Acidic side chains lie beside exposed phenylalanines and an open strand edge at this site on a DUF600 domain-containing protein from Sphingobacterium. A binder must therefore accommodate negative charge, cover nonpolar surface and satisfy backbone hydrogen-bonding groups within one small area. The binder here is a 122-residue nanobody, and both chains are numbered sequentially, without an antibody numbering scheme. All structures and outcomes below are computed, and none has been checked by experiment.

Target sequence: MKTIDEIYHAIADNIKTVIGEEWGSAELKIETIGTMVSFTGEYADLTMDKKQINVDEFDFQLTFDILELHRITTANESNKWNKATVHLTSAGKFSMEFSWDQRYYDEIDRLSKQ

Starting nanobody: QVQLQESGGGLVQAGDSLRLSCTTSGSLSSFSRVGWFRQAPGEEREFGASINRRGRTYYADSVKGRFTISRDNAKNTVYLQMNSLKAEDTAVYYCAAKPPGGAFGIGAFQYWGQGTQVTVSS

Predicted starting complex, target first:
């Protein structure tokens, strides 16, 4: 089982590997629904042009690492999240913010009862 | 209407090899990933291997080094070569495909075959 720090490194490594050029900053948005994970991401190249991260090229293991992160970080119910945002710079500054989107949860719950 | 059809399952002995095939009714290139999952009786379906549209492969730790996934776009077919089979590999093997997009995990695979039984005896 991976630690939180090992999972953060896996996220950073996947972003760096998939961006195949020089870059300044990157943002990866993560959503979880049960056993499903959704990624979308952008990065800024050195001229500050925004480009999409090709998330289809991520190591498939990252999906399971995110689910493990979710399990670890939500073991105490006071820390629920279904969305996260990763910020990474090419210099190696990493941060991850977690959030709960109640509208998203409610819509999924409503569709599951139909 | 996408259809996936597995073939190649059977009864073999520990140490043997088998090759599974998954043929798609449409262009294989229309999927971002095709993968093999397996399910032993009484257990949850688990990821085995996947291959993306560009040929990059991914493996569960339990099969790394023994299983190889590959694709043939001209035949619309994905293969799973299983070497050094163990009793623990006994399961129904499912081919599954996911469309392009950022969703991952077992729920992101929208198309599933009916499965093929692999039984490994000692």
């Amino acid at each position: 089982m991976k630690t939180i720090d090992e999972i953060y490194h896996a996220i950073a490594d996947n972003i760096k590997t998939v961006i195949g050029e020089e870059w300044g900053s990157a943002e990866l948005k993560i959503e979880t629904i049960g056993t499903m994970v959704s990624f979308t991401g952008e990065y800024a190249d050195l001229t500050m042009d925004k480009k999409q991260i090709n998330v289809d090229e991520f190591d498939f293991q990252l999906t399971f690492d995110i689910l493990e992160l979710h399990r670890i970080t939500t073991a105490n119910e006071s820390n629920k999240w279904n969305k996260a945002t990763v910020h990474l710079t090419s210099a190696g500054k990493f941060s991850m913010e977690f959030s709960w989107d109640q509208r998203y949860y409610d819509e999924i719950d409503r569709l599951s009862k139909q | 209407q996408v259809q996936l059809q597995e073939s190649g399952g059977g009864l073999v002995q520990a140490g043997d090899s088998l090759r599974l095939s998954c043929t798609t009714s449409g262009s294989l290139s229309s999927f971002s990933r095709v993968g093999w999952f397996r399910q032993a009786p009484g257990e949850e379906r688990e990821f085995g291997a996947s291959i993306n549209r560009r040929g990059r492969t991914y493996y569960a730790d339990s099969v790394k080094g023994r299983f190889t996934i590959s694709r043939d776009n001209a035949k619309n077919t994905v293969y799973l070569q299983m070497n050094s089979l163990k009793a623990e590999d006994t399961a129904v093997y499912y081919c599954a495909a996911k469309p392009p997009g950022g969703a991952f995990g077992i729920g992101a695979f929208q198309y599933w075959g009916q499965g093929t039984q692999v039984t490994v005896s000692s």

In the starting complex, binder R33, R54, R56 and K98 face the target's acidic D56 and E57, while binder F47, Y58, F104 and F109 gather around target F60. The CDR3 backbone pairs with the target strand at V37 and F39. Each design alters the binder and is compared with the incumbent, the best design up to that point.

For the binder carrying R33H/G101H, predicted association is favored over that of the starting design, and it becomes the incumbent. In CDR1, H33 keeps the arginine's contact with target F60 but gives up its hydrogen bonds to the backbone of target D56 and F58. In CDR3, G101 only grazes target D56, whereas H101 hydrogen-bonds to it through the binder backbone. Binder F104 loses touch with target V55. The new bond may help, but neither change can be credited separately.

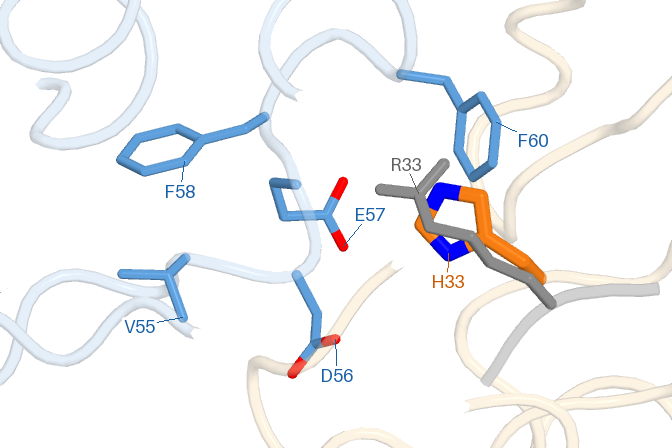
R33H beside target D56, F58 and F60, with the old side chain gray, the new one orange and target residues blue. Each close-up shows one of several predicted models, with close polar atoms joined by dashes; only those that persist from model to model count as bonds in the text.

Computed for G102F: weaker binding to the target, so the glycine stays. This CDR3 residue bonds backbone to backbone with target F39 and also reaches target D56 through its main chain. The variant has no reliably modelled complex, leaving open whether the loop can accommodate a ring in this setting.

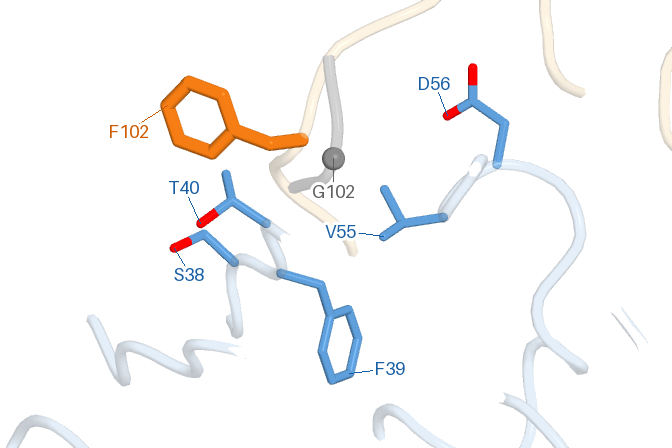
G102F with target S38, F39, T40, V55 and D56.

S32H gives a much worse binder by prediction and is discarded. S32, in CDR1, rests against target D56, and the histidine variant cannot be placed with confidence. An imidazole may crowd a space that suits a small hydroxyl side chain.

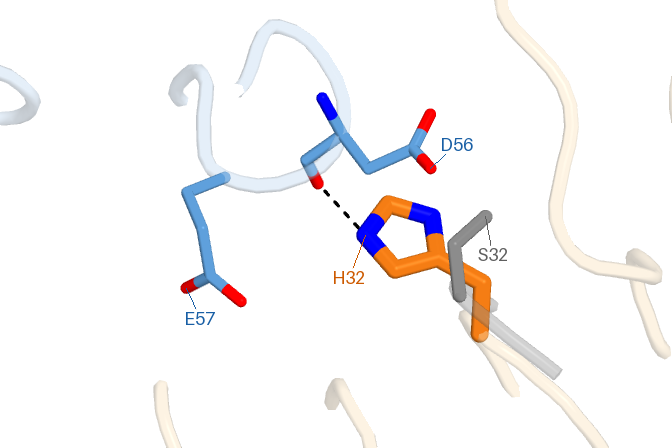
S32H with target D56 and E57.

R54L is a predicted setback and is not kept. The CDR2 arginine lies along target E57 and forms a salt bridge with it. The variant's binding mode is uncertain, but leucine offers a carboxylate neither charge nor a hydrogen bond, which plausibly explains the loss.

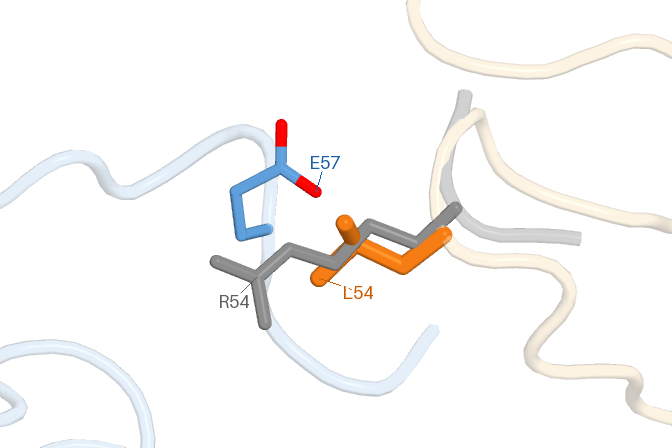
R54L with target E57.

H33T is predicted to weaken binding, and H33 remains. Both arginine and histidine at this CDR1 position reach target F60. No dependable structure emerges for threonine, whose short, branched side chain may be unable to do the same.

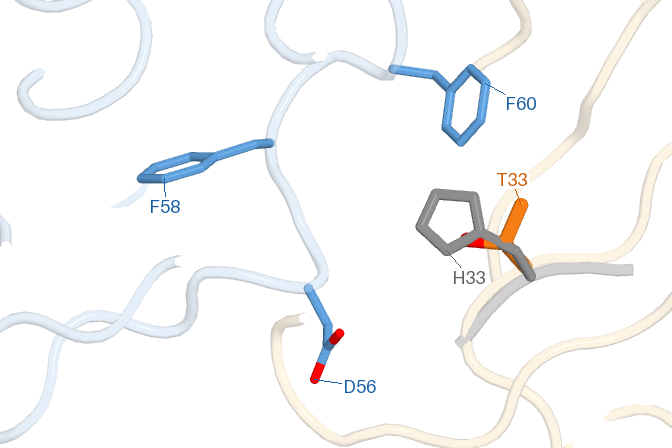
H33T with target D56, F58 and F60.

With A103I, the binder is expected to hold the target more tightly than the incumbent, which it replaces. The CDR3 alanine only skims target M36, V37 and S38, while isoleucine settles against M36. Binder F104 also regains target V55. The larger hydrocarbon side chain probably helps by covering the methionine beside the paired backbones.

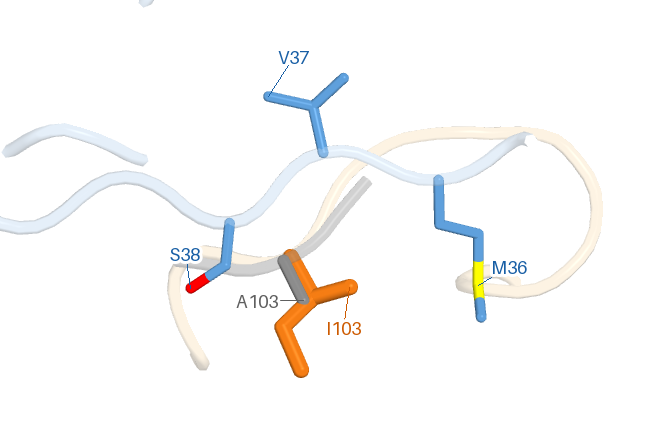
A103I with target M36, V37 and S38.

For the binder carrying G102F, now alongside I103, computed association is about on par with the incumbent, which stands. F102 preserves the backbone pairing with target F39 and adds contact with target T40, but drops the bond to target D56. Binder H33 and N52 gain hydrogen bonds to that aspartate's backbone, and binder F47 meets target F64. Meanwhile binder S32 and P100 leave target D56, and binder R56 loses its salt bridge, by now made with target D59. Gains and losses appear to cancel.

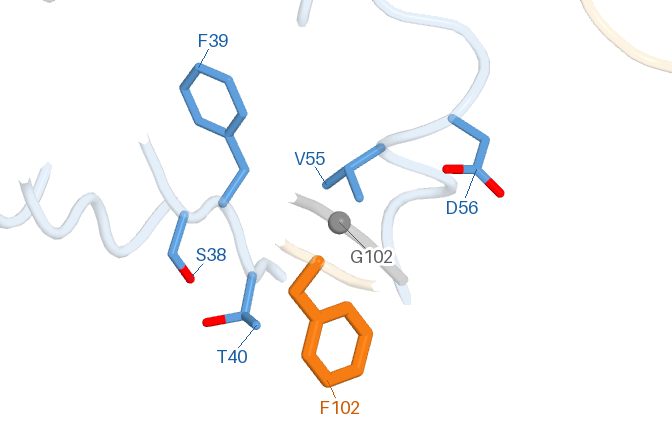
G102F with target S38, F39, T40, V55 and D56.

Computed for S32R/I103M: much weaker binding, and neither change is retained. The pair replaces the CDR1 serine next to target D56 and the CDR3 isoleucine against target M36, and yields no trustworthy complex. Bulk at position 32 is a suspect, given S32H, even though arginine complements aspartate in charge. The methionine's share is unknown.

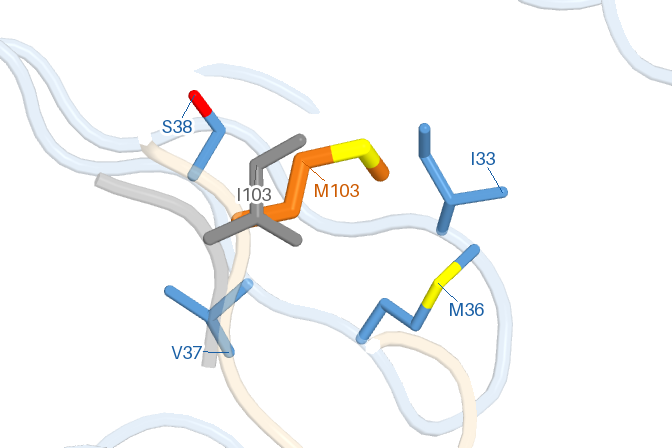
I103M with target I33, M36, V37 and S38.

Y58N makes a better binder in the prediction and is carried forward. The CDR2 tyrosine contacts target F60 and Q61 and hydrogen-bonds to Q61. Asparagine stays against Q61 and bonds to the backbone of both residues, while binder F47 gains target F64 and binder S50 gains target F60. The compact amide may satisfy backbone groups while letting its neighbors approach the aromatic patch.

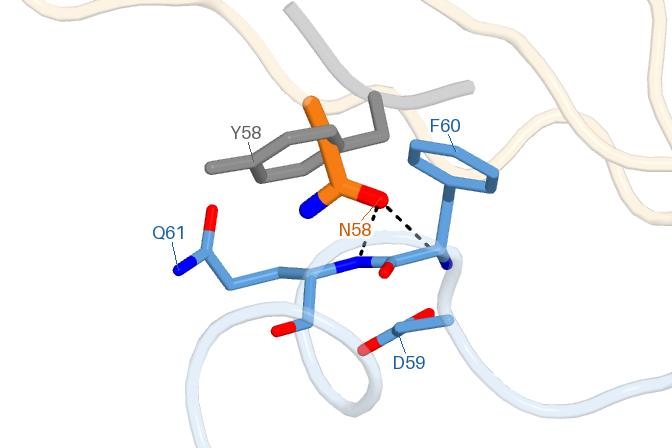
Y58N with target D59, F60 and Q61.

R56P/N58K/P100V is likely a large setback by computation, so the incumbent is unchanged. In CDR2 it removes the arginine paired with target D59 and the asparagine bonded to the backbone of target F60 and Q61. In CDR3 it replaces the proline next to target D56. The variant is not convincingly placed, and adding one proline while removing another could reshape both loops.

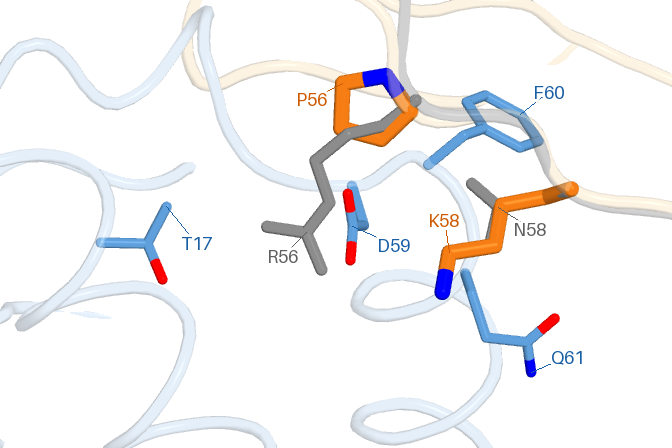
N58K and R56P laid onto the earlier design's pose, with target T17, D59, F60 and Q61.

G102A/F104I/F109Y is predicted to weaken binding greatly and is set aside, with no credible complex to inspect. All three changes fall in CDR3. G102 and F104 supply the backbone pairing with target F39 and V37, and F109 contacts target F60. F104 also nests among target F39, V55, D56, F58, F60 and T63, a space isoleucine would probably fill poorly, although that change is not isolated.

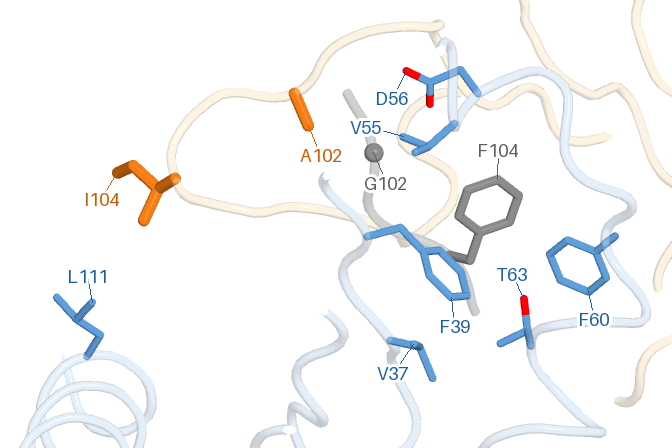
F104I and G102A laid onto the earlier design's pose, with target V37, F39, V55, D56, F60 and T63.

With G102F on the N58 background, the binder is expected to be looser than the incumbent, and G102 is retained. The ring again meets target T40, keeping the bond to target F39 and losing the one to target D56. Binder H33 and N52 gain bonds to the backbone of target D56, but H33 releases that of target F58. Binder S32 leaves target D56, and binder S50 leaves target F60. The ring may thus undo part of the fit that comes with N58.

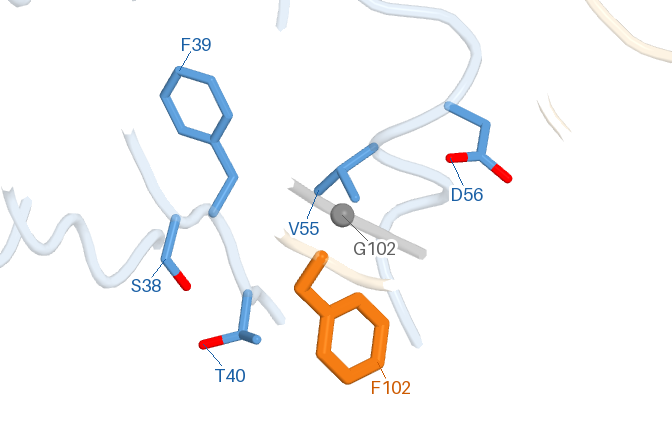
G102F with target S38, F39, T40, V55 and D56.

For the binder carrying S32R/R53E/I103A, predicted association is strongly disfavored, and the design is dropped. Its position on the target is unresolved. It enlarges S32 beside target D56 and gives up the isoleucine against target M36. R53, in CDR2, has no steady contact, but glutamate there brings negative charge toward an acidic site. Any of the three could contribute.

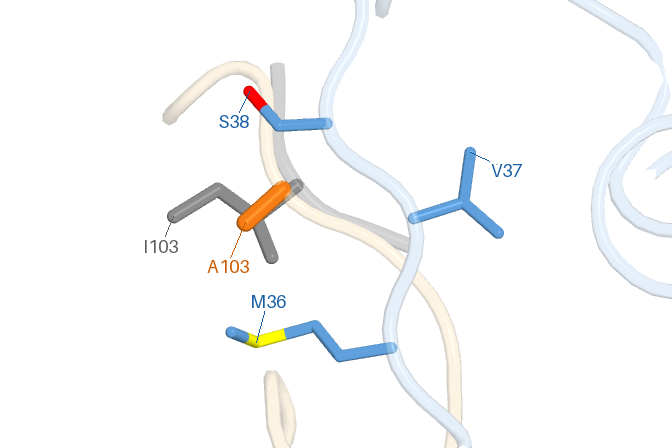
I103A with target M36, V37 and S38.

Computed for R56S: essentially unaltered binding, so the incumbent stays. The CDR2 arginine lies against target D59 and forms a salt bridge, whereas serine hydrogen-bonds to the same residue. A small neutral partner seems sufficient for this carboxylate.

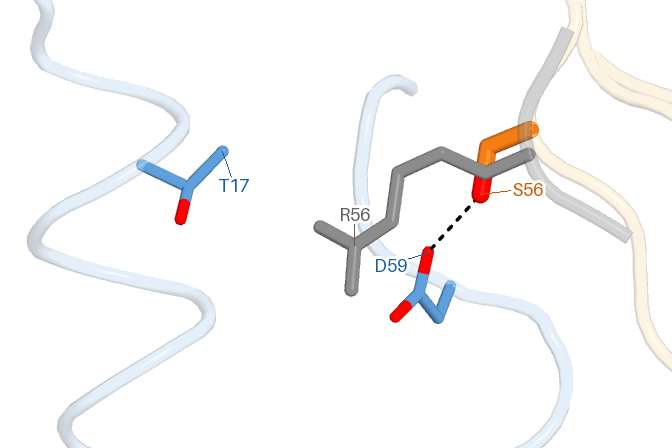
R56S with target T17 and D59.

R56E gives a worse binder by prediction and is rejected. Glutamate loses target D59 and merely brushes target T17 and E57, while binder N58 loses its bond to the backbone of target F60. Since serine is tolerated, repulsion between carboxylates is a likelier cause than the missing positive charge.

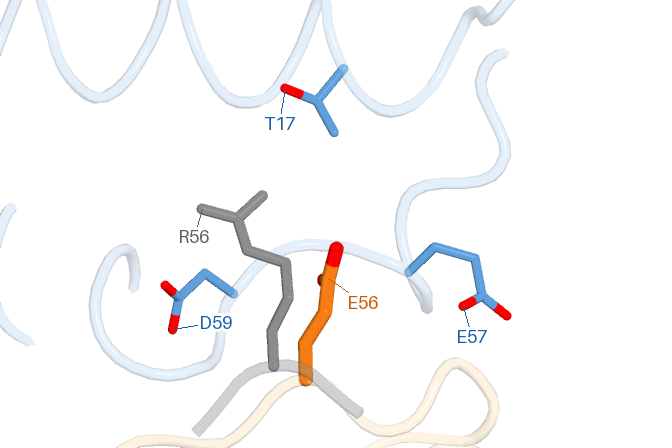
R56E with target T17, E57 and D59.

R56S/N58Y/G102F is a large predicted improvement and becomes the incumbent. S56 touches and hydrogen-bonds to target D59, and binder R54 takes over the salt bridge to D59 while bonding to the backbone of target E57. The restored Y58 trades the asparagine's backbone bonds for contact with target F60, Q61 and F64. F102 again keeps target F39 and exchanges target D56 for T40. Binder N52 replaces H33 at the backbone of target F58, and binder F47 and S50 lose target F64 and F60, respectively.

This sequence differs only by R56S from the earlier G102F design that ties with its incumbent. Serine is therefore neutral beside N58 and G102 but helpful beside Y58 and F102, perhaps because it leaves target D59 free for binder R54.

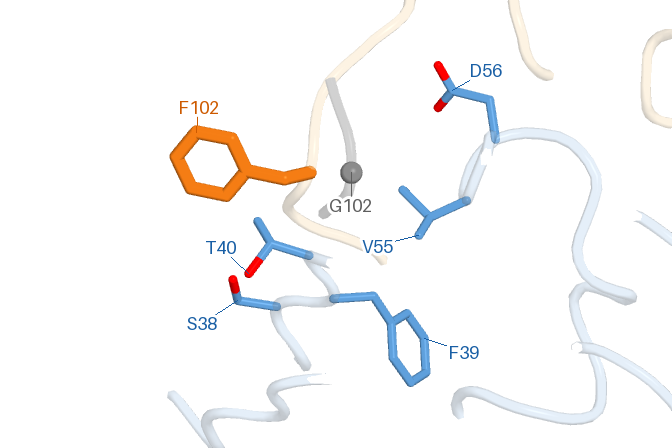
G102F with target S38, F39, T40, V55 and D56.

S32A/P100N/F104L is predicted to weaken binding sharply and is not adopted. S32 lies against target D56, P100 is in marginal contact with it, and F104 sits among target F39, V55, D56 and T63. No well-defined complex results. Losing the aromatic ring is a plausible cause, but the lost hydroxyl and a more flexible CDR3 may also matter.

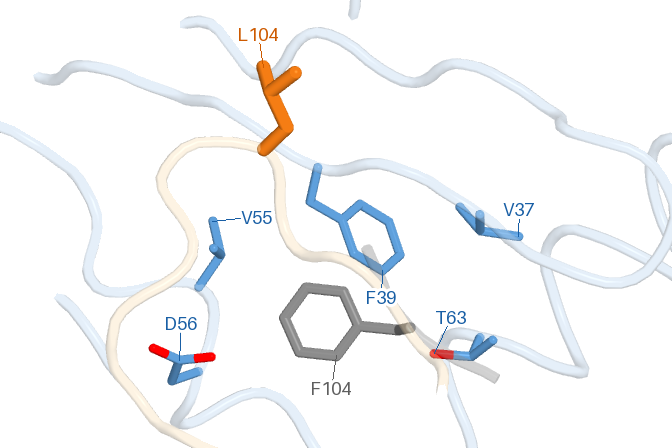
F104L laid onto the earlier design's pose, with target V37, F39, V55, D56 and T63.

The best design overall carries R33H/R56S/G101H/G102F/A103I. Its modelled interface is confident, and it is predicted to bind far better than the starting nanobody.

Final nanobody: QVQLQESGGGLVQAGDSLRLSCTTSGSLSSFSHVGWFRQAPGEEREFGASINRRGSTYYADSVKGRFTISRDNAKNTVYLQMNSLKAEDTAVYYCAAKPPHFIFGIGAFQYWGQGTQVTVSS

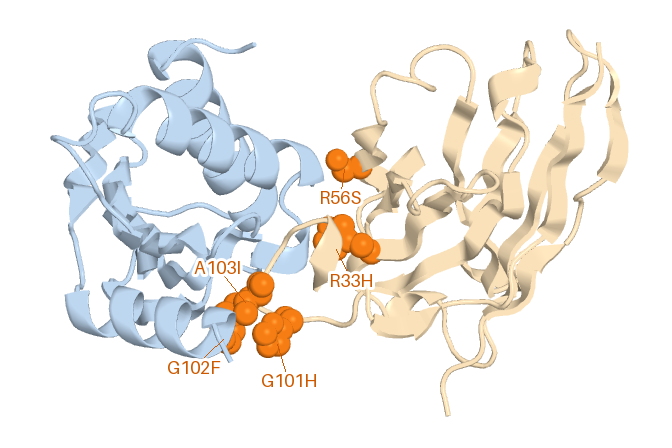
The final complex, with the target pale blue, the binder pale orange and side chains that differ from the start as orange spheres.

The predictions favor a binder whose CDR3 backbone pairs with target V37 and F39, with a hydrophobic residue such as I103 against target I33 and M36. F104 is best retained, although its replacements appear only in combinations. Target F60 and F64 call for rings and nonpolar side chains, supplied by binder H33, F47, Y58, I106 and F109. The target's acids suit cations and hydrogen-bond donors: binder R53, K98 and the H101 backbone at target D56, and binder R54 and S56 at target D59.

The predictions disfavor bulk at binder position 32, threonine at 33, leucine at 54 and an acid at 56. Binder positions 56, 58 and 102 are best chosen together, since F102 is neutral or harmful as a single change yet belongs to the most favored design when accompanied by S56 and Y58.